The target was a glycosyltransferase family 2 protein from Paenibacillaceae.

Target sequence: MNRTAGKGVTIITATIRPEHIHDIFYNYARQKWEAKELIIILNKDSLNMEDYLELAENYRAVRVFRLPESKSLGECLNFGVRKAKHSIIAKFDDDDYYGPHYIAEAMRAFWSSNADVVGKYSVHYYFPAKRKILLTNKSQRPHRFVRKIAGATIMFKKRVFPKAKFVRASLGTDVLFLAACRRHGYLIYTTTSYNFAAIRKPDSKSHTWQITERQMFAKRDSRVIAKSNYRAYVNRPVNRLQKP

Starting minibinder sequence: FDFDIEVDDEDITPVSFDDDSDFKLPDGAILLLIYLPPSSDDDDSSKKKQSEYVLAFQLPNGEINFMDGDVFEEDGKLKYRSFDDDEVTFTIN

Computed backbone of the complex, before any changes:
């Protein structure tokens, strides 16, 4: 059986904080997908590029770039898309958990649905300080065409770029990317809530318009998961997931 | 504006959330309704093109933050539904 030639995935991660360096490499290496590459974009001038280059030597197909910290997240992501070798792009945030079957689940969705963009609407959050797992939007059924997906879970066919791109914005470049997809008639599709967890740290005090931890736990369409090991809980092999 | 999307001034409309809503903006922020017209130059005729409305707020320092929710009209009222299904009515200033 041939490998999935032409079915490669380029993972793009922009980073500004040095403490996430190992998570970036772990999220990449963990993916059970043969044809993959990782593009790391350092967007903080104080980051030590040698630390990333040294780690990259231990992994296949990792490239490290630096952009001035004056460049926006969107500009960094667009740069990564232009450098990508593969036809599918995955945006990985540097501070979230992407489980071993995350890419494989998304690739099945691309193949079965003919969607242009794939991601998750129902999402698990992990709160390290409270050691709690929260499932949000729990009533959203998987395998549906939708208007939007969680920004940390965006995967897309490279061909939507540059008609859909990550424009410069103070906040919400992922919102504008998805809006551009809808404006051009590109199809957005959901997968299950499994194989991903957004990590919500206690220092996430935000502007009054951002949802607080207390507000998240109060939402009616959410559920606290009675498990302590979020990785074991969210990881699901593709053959154990609900089929499209 | 602090973003690269070209938007005509006439496609940007100041608006206000209903005073009784749970939605609060940072002090001094201006809430904006932004119209994004459908693409006119897409060569792929098989794609269903759409216009989009997005809410954003501009901070006093000029920064614009885009909100992650849907704008829609219901019973003659303009409404915003967040990613987490919270709704609020808003009005044009």
């Amino acid at each position: 059986m041939n490998r999935t030639a032409g079915k490669g995935v380029t993972i793009i991660t922009a980073t500004i904080r040095p403490e996430h360096i190992h998570d970036i490499f772990y999220n990449y290496a963990r993916q059970k997908w043969e044809a993959k590459e990782l593009i790391i974009i350092l967007n903080k001038d104080s980051l030590n590029m040698e630390d990333y280059l040294e780690l990259a030597e231990n992994y296949r197909a990792v490239r490290v770039f630096r952009l001035p910290e004056s460049k926006s997240l969107g500009e960094c992501l667009n740069f990564g898309v232009r450098k990508a070798k593969h036809s599918i792009i995955a945006k990985f945030d540097d501070d979230d958990y992407y489980g071993p079957h995350y890419i494989a689940e998304a690739m099945r969705a691309f193949w079965s649905s003919n969607a242009d963009v794939v991601g998750k609407y129902s999402v698990h959050y992990y709160f390290p300080a409270k050691r709690k797992i929260l499932l949000t939007n729990k009533s959203q059924r998987p395998h549906r065409f939708v208007r939007k997906i969680a920004g940390a879970t965006i995967m897309f066919k490279k061909r939507v770029f540059p008609k859909a791109k990550f424009v410069r914005a103070s906040l919400g470049t992922d919102v504008l990317f998805l809006a551009a997809c809808r404006r051009h008639g590109y199809l957005i599709y959901t997968t299950t809530s499994y194989n991903f967890a957004a990590i919500r740290k206690p220092d996430s005090k935000s502007h009054t318009w951002q949802i607080t931890e207390r507000q998240m736990f109060a939402k009616r369409d959410s559920r606290v998961i009675a498990k302590s090991n979020y990785r074991a809980y969210v990881n699901r092999p593709v053959n154990r997931l609900q089929k499209p | 504006f602090d973003f690269d999307i070209e938007v005509d001034d006439e496609d940007i409309t100041p608006v206000s959330f209903d005073d009784d809503s749970d939605f609060k903006l940072p002090d001094g922020a201006i809430l904006l309704l932004i119209y994004l017209p459908p693409s006119s130059d897409d060569d792929d005729s098989s794609k269903k093109k759409q216009s989009e409305y997005v809410l954003a707020f501009q901070l006093p320092n000029g920064e614009i933050n885009f909100m992650d929710g849907d704008v829609f009209e219901e019973d003659g009222k303009l409404k915003y539904r967040s990613f987490d299904d919270d709704e609020v009515t808003f009005t044009i200033n």

All structures and binding changes described here were predicted by a computational model, and none was observed in an experiment.

The first mutant of the binder carried methionine in place of Phe1 and arginine in place of Glu52. It was far inferior to the starting design by the score. Phe1 had no steady partner, but Glu52, on strand 3, had formed salt bridges with the target's Arg147 and Arg182. The mutant could not be placed reliably, plausibly because a positive side chain now faced those arginines.

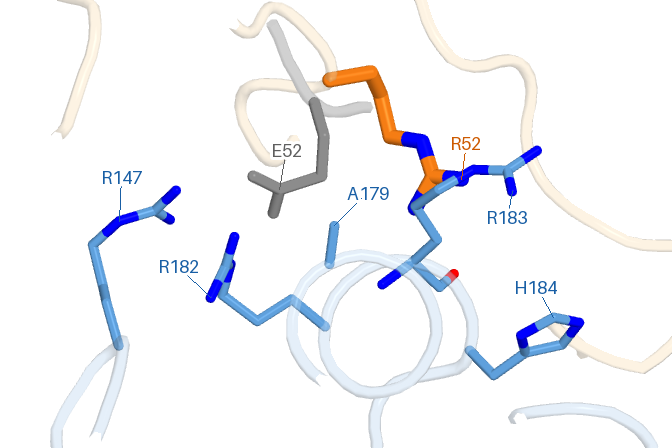
Arginine (orange) in place of Glu52 (gray), overlaid on the earlier pose, with target Arg147, Arg182 and Arg183 in blue. These views use one predicted model apiece and draw its polar contacts as dashes; some don't hold up in repeat predictions, and the text doesn't count them.

Next came glutamate in place of Lys24 and asparagine in place of Asp68, both in loops. This mutant was superior by the score and became the running best. Position 24 only grazed the target before and after. Asn68 stayed against the target's Val175 and added a hydrogen bond to the backbone of its Ile149. An amide can donate a hydrogen bond where a charged carboxylate cannot, which may explain the gain, though neither mutation was tested alone.

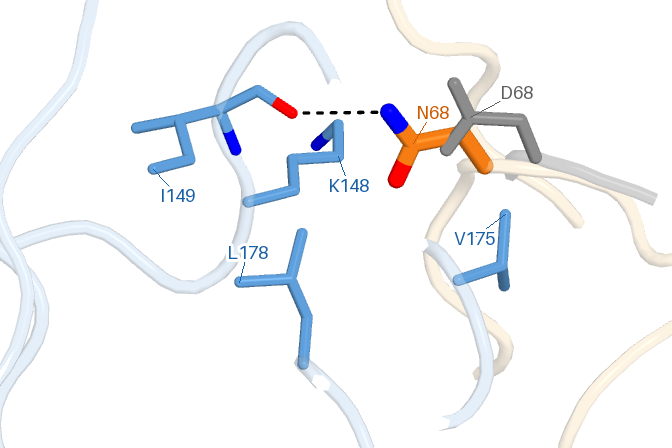
Asparagine in place of Asp68, with target Lys148, Ile149 and Val175.

With tyrosine in place of Gln50 and isoleucine in place of Met67, the binder was far inferior to the running best by the score. The loop backbone at Gln50 had hydrogen-bonded to that of target Arg183, while Met67, on strand 4, had only brushed target Val175. No dependable pose emerged to show which mutation did the harm.

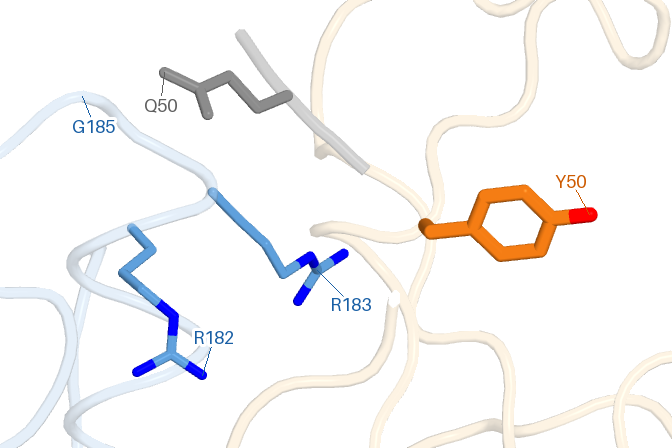
Tyrosine in place of Gln50, overlaid on the earlier pose, with target Arg182, Arg183 and Gly185.

Tyrosine in place of Gln50 was then paired with serine in place of Asn65. By the score, this too was far inferior. Ser65, on strand 4, still rested on target Leu171, but Tyr50 had no stable contact, and the binder's nearby Asp43 lost its salt bridge to target Lys163. The bulky ring may have unsettled the loop.

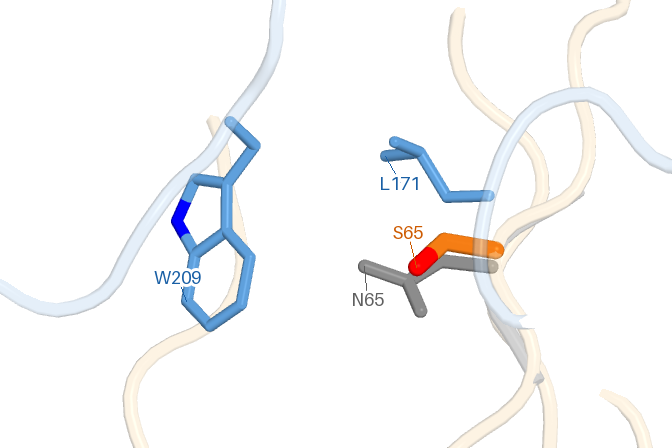
Serine in place of Asn65, with target Leu171 and Trp209.

Another mutant combined tyrosine in place of Gln50 with methionine in place of Phe66, and proved far inferior by the score. Phe66, on strand 4, had covered a nonpolar target patch of Ala169, Gly172, Val175 and Leu176. Flexible methionine might fill it less well, but the pose was uncertain, and Tyr50, shared by three poor mutants, was the common suspect.

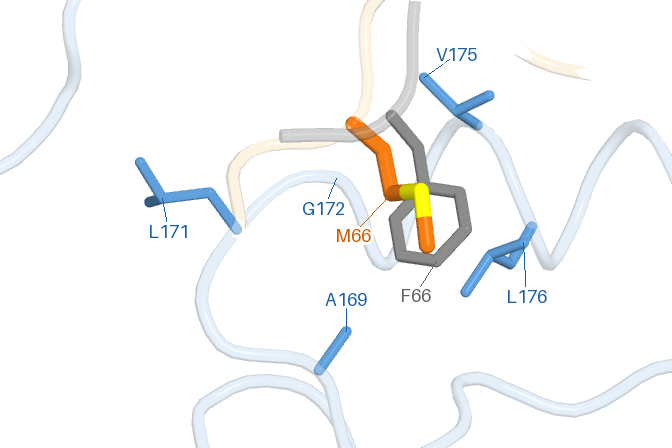
Methionine in place of Phe66, with target Ala169, Leu171, Val175 and Leu176.

Valine in place of Asp19 and isoleucine in place of Phe83, both in loops, gave a far inferior design by the score. Position 19 had no lasting contact either way. Phe83 had lain against the target's Tyr121, Lys148, Ile149 and Ala150, whereas isoleucine reached only the first two and lost a backbone hydrogen bond to Tyr121. The binder's Asn68 also lost its bond to target Ile149. This site seemed to need the breadth of an aromatic ring.

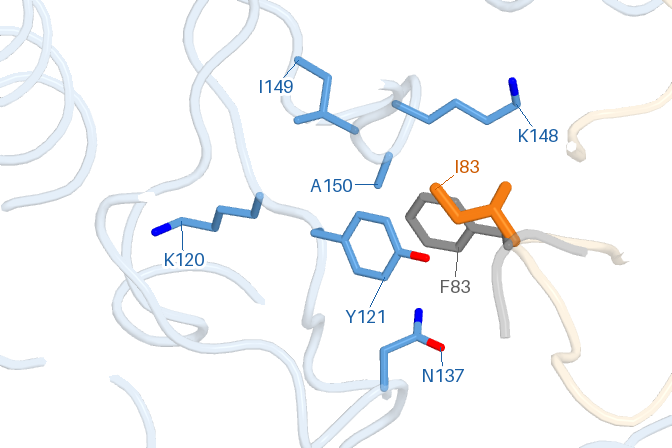
Isoleucine in place of Phe83, with target Tyr121, Lys148, Ile149 and Ala150.

The following mutant had arginine in place of Lys49 and methionine in place of Phe57. It was inferior by the score. Locally, little changed: loop position 49 still skimmed target Arg183, and position 57, on strand 3, still met target Trp209. Methionine may partner tryptophan less well than a ring does. Farther away, the binder's Asn68 and Asp85 lost their hydrogen bonds to target Ile149 and Tyr121.

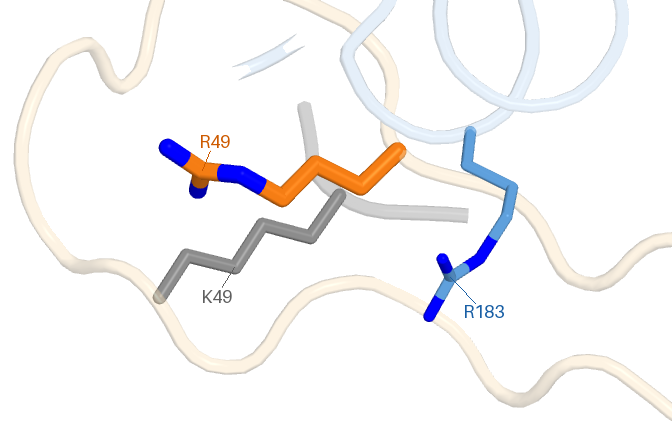
Arginine in place of Lys49, with target Arg183.

Serine in place of Asp4, together with proline in place of Leu36, left the binder far inferior by the score. Asp4, in the N-terminal loop, had hydrogen-bonded to the backbone of target Arg168, and Leu36, on strand 2, had leaned on target Arg183. The mutant had no trustworthy pose. Proline lacks the backbone NH used in strand pairing, so a disrupted strand was a reasonable guess.

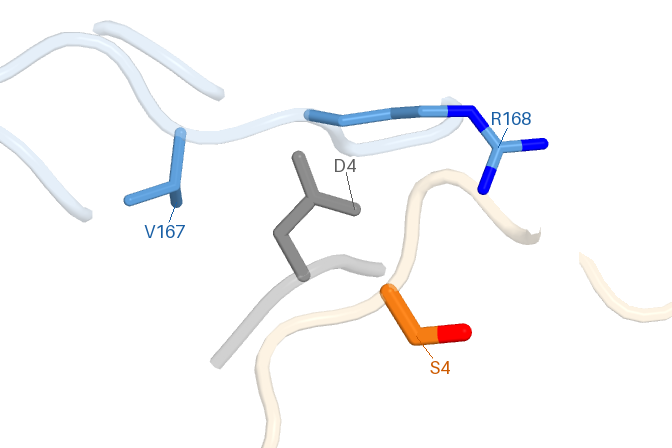
Serine in place of Asp4, overlaid on the earlier pose, with target Val167 and Arg168.

Then came aspartate in place of Asn65 and threonine in place of Asn68. The pair was far inferior by the score. Asp65 kept its contact with target Leu171 and reached Trp209, but the binder's adjacent Phe66 lost its backbone bond to Leu171. Thr68 still touched target Val175 without bonding to Ile149, perhaps because its hydroxyl had too short a reach. Either loss could have mattered.

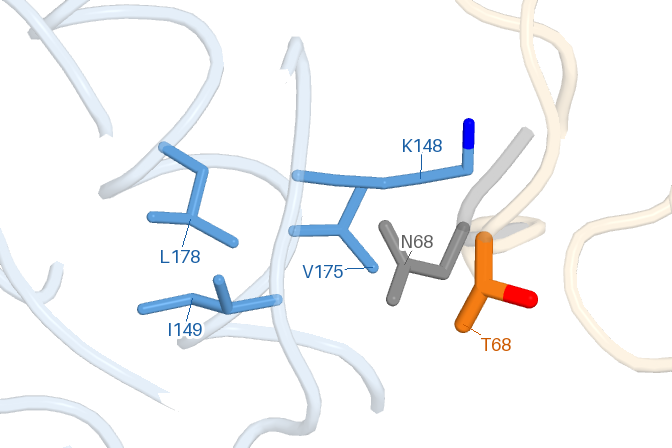
Threonine in place of Asn68, with target Ile149, Val175 and Leu178.

A mutant with lysine in place of Gln50 and proline in place of Asn68 was inferior by the score. Lys50 preserved the backbone bond to target Arg183 and also packed against that residue. Pro68 stayed on target Val175 but had no donor to offer Ile149, which again suggested that this hydrogen bond was valuable.

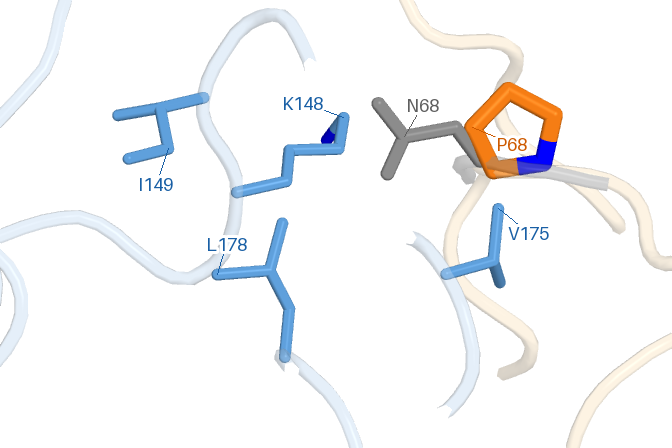
Proline in place of Asn68, with target Ile149, Val175 and Leu178.

Proline in place of Ser39 was tried with leucine in place of Met67. The result was superior by the score, and both mutations joined Glu24 and Asn68 in the running best. Pro39 gave up serine's hydrogen bond to target His184 but lay against both His184 and Arg183. Leu67, like methionine, only grazed target Val175. Proline may have stiffened its loop while adding contact surface, although leucine's share could not be separated out.

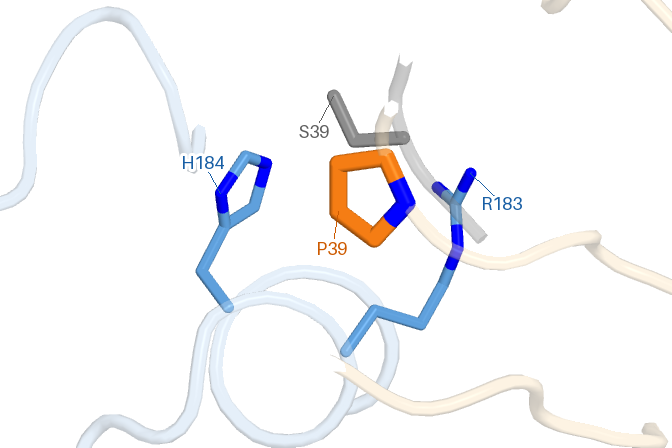
Proline in place of Ser39, with target Arg183 and His184.

On that background, valine in place of Asp19 and glutamate in place of Asn65 were inferior by the score. Position 19 again had no steady partner. Glu65 stayed on target Leu171 and gained a hydrogen bond to target Thr208, but the binder's Asp2, Phe3 and Pro26 lost their respective contacts with target Ser170, Ala169 and Trp209. Those losses may have outweighed the new bond.

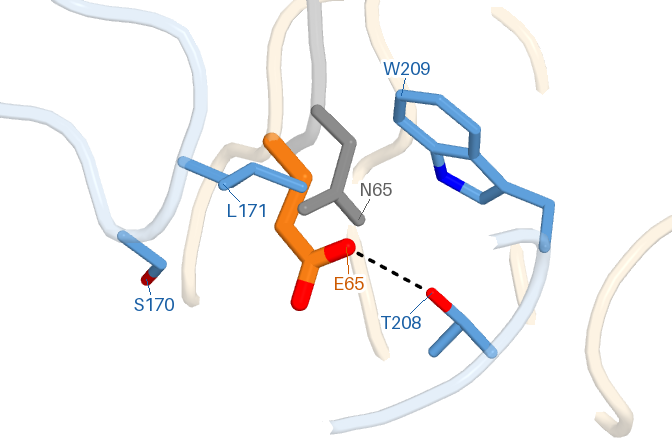
Glutamate in place of Asn65, with target Leu171, Thr208 and Trp209.

The next pairing was valine in place of Phe66 and asparagine in place of Asp70. By the score, it was inferior. The smaller Val66 kept the backbone bond to target Leu171 but no longer reached Ala169. On strand 5, neutral Asn70 lost the salt bridges to target Arg147 and Lys148. Reduced packing and lost charge pairing were both plausible causes.

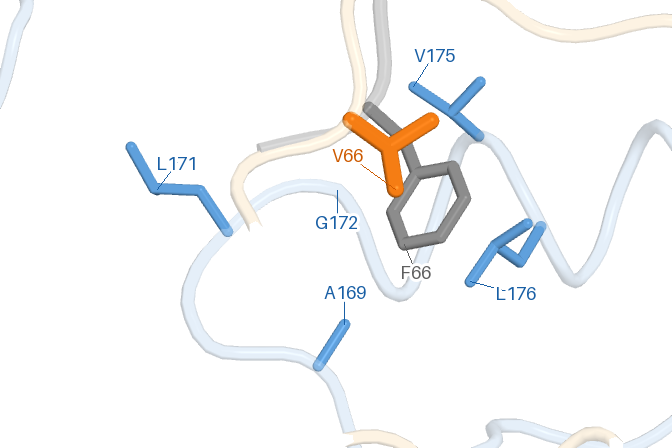
Valine in place of Phe66, with target Ala169, Leu171, Val175 and Leu176.

With alanine in place of Asp4 and asparagine in place of Asp44, the binder was about level with the running best by the score, and the mutations were not kept. Ala4 still lay against target Arg168, though without the backbone bond, and loop position 44 lost only a glancing contact with target Lys163. Neither acid appeared essential, which cast more suspicion on Pro36 in the earlier Ser4 mutant.

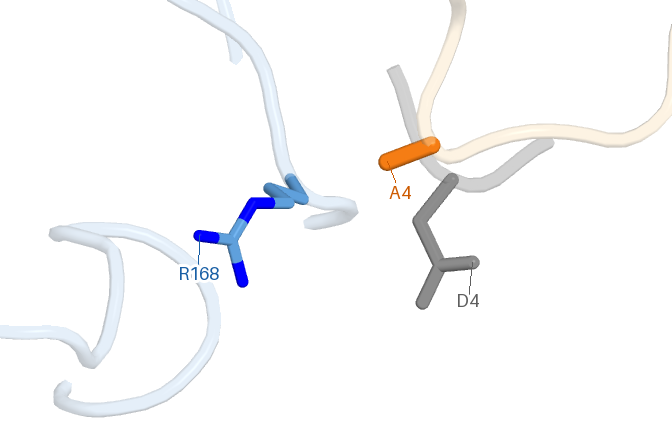
Alanine in place of Asp4, with target Arg168.

Glutamine in place of Leu67 and proline in place of Asp70 produced a mutant that was inferior by the score. Position 67 remained at the fringe of target Val175. Pro70 touched target Arg147 and Arg182 but could form no salt bridges, and the binder's Glu52 also lost its bridge to Arg147. Packing alone apparently did not replace negative charge here.

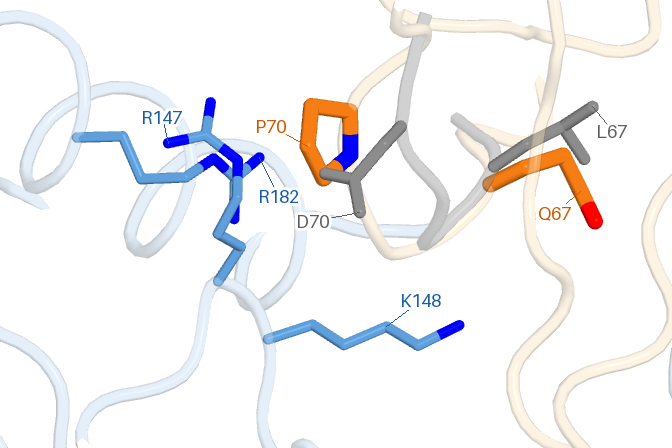
Proline in place of Asp70 and glutamine in place of Leu67, with target Arg147, Lys148 and Arg182.

Arginine in place of Lys48 was combined with arginine in place of Glu52. This mutant was far inferior by the score. Lys48, in a loop, had only skirted target residues 183 to 185, whereas Glu52 had bridged target Arg147 and Arg182. As with the earlier Arg52 mutant, no reliable pose was found, pointing to the shared charge reversal.

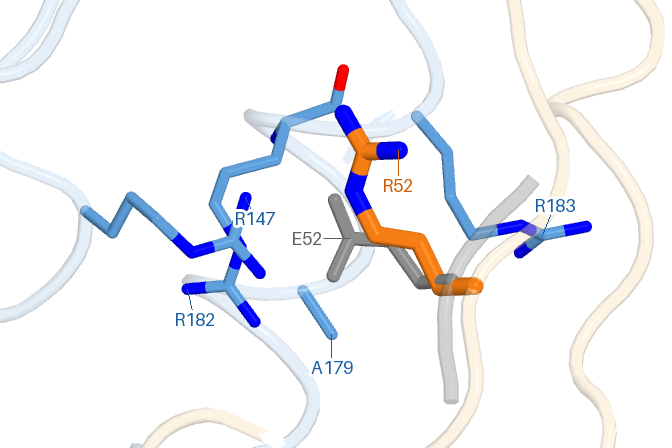
Arginine in place of Glu52, overlaid on the earlier pose, with target Arg147, Arg182 and Arg183.

The best design overall carried glutamate in place of Lys24, proline in place of Ser39, leucine in place of Met67 and asparagine in place of Asp68. It was far superior to the start by the score, and its interface was predicted with confidence.

Final sequence: FDFDIEVDDEDITPVSFDDDSDFELPDGAILLLIYLPPPSDDDDSSKKKQSEYVLAFQLPNGEINFLNGDVFEEDGKLKYRSFDDDEVTFTIN

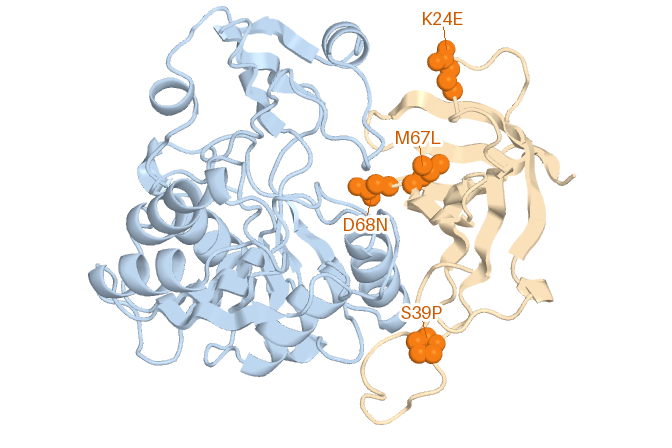
The final complex, with the target in pale blue, the binder in pale orange and the mutated side chains as orange spheres.

Against this target, the predictions favored acidic side chains at binder positions 52 and 70, facing the target's basic cluster of Arg147, Lys148 and Arg182. They also favored phenylalanine at three binder positions: 83 against target Tyr121 and residues 148 to 150, 66 against target Ala169, Val175 and Leu176, and, less clearly, 57 against target Trp209. The best design had asparagine at 68 to bond with the target's Ile149 backbone, proline at 39 beside its Arg183 and His184, and backbone pairing from positions 50 and 66 to its Arg183 and Leu171.

Because the mutations came in pairs, each preference remained an inference. With that caveat, the predictions argued against giving the binder arginine at 52, tyrosine at 50 or proline at strand positions 36 and 70, against replacing the asparagines at 65 and 68 with the alternatives tried, and against trading its interface rings for nonaromatic side chains.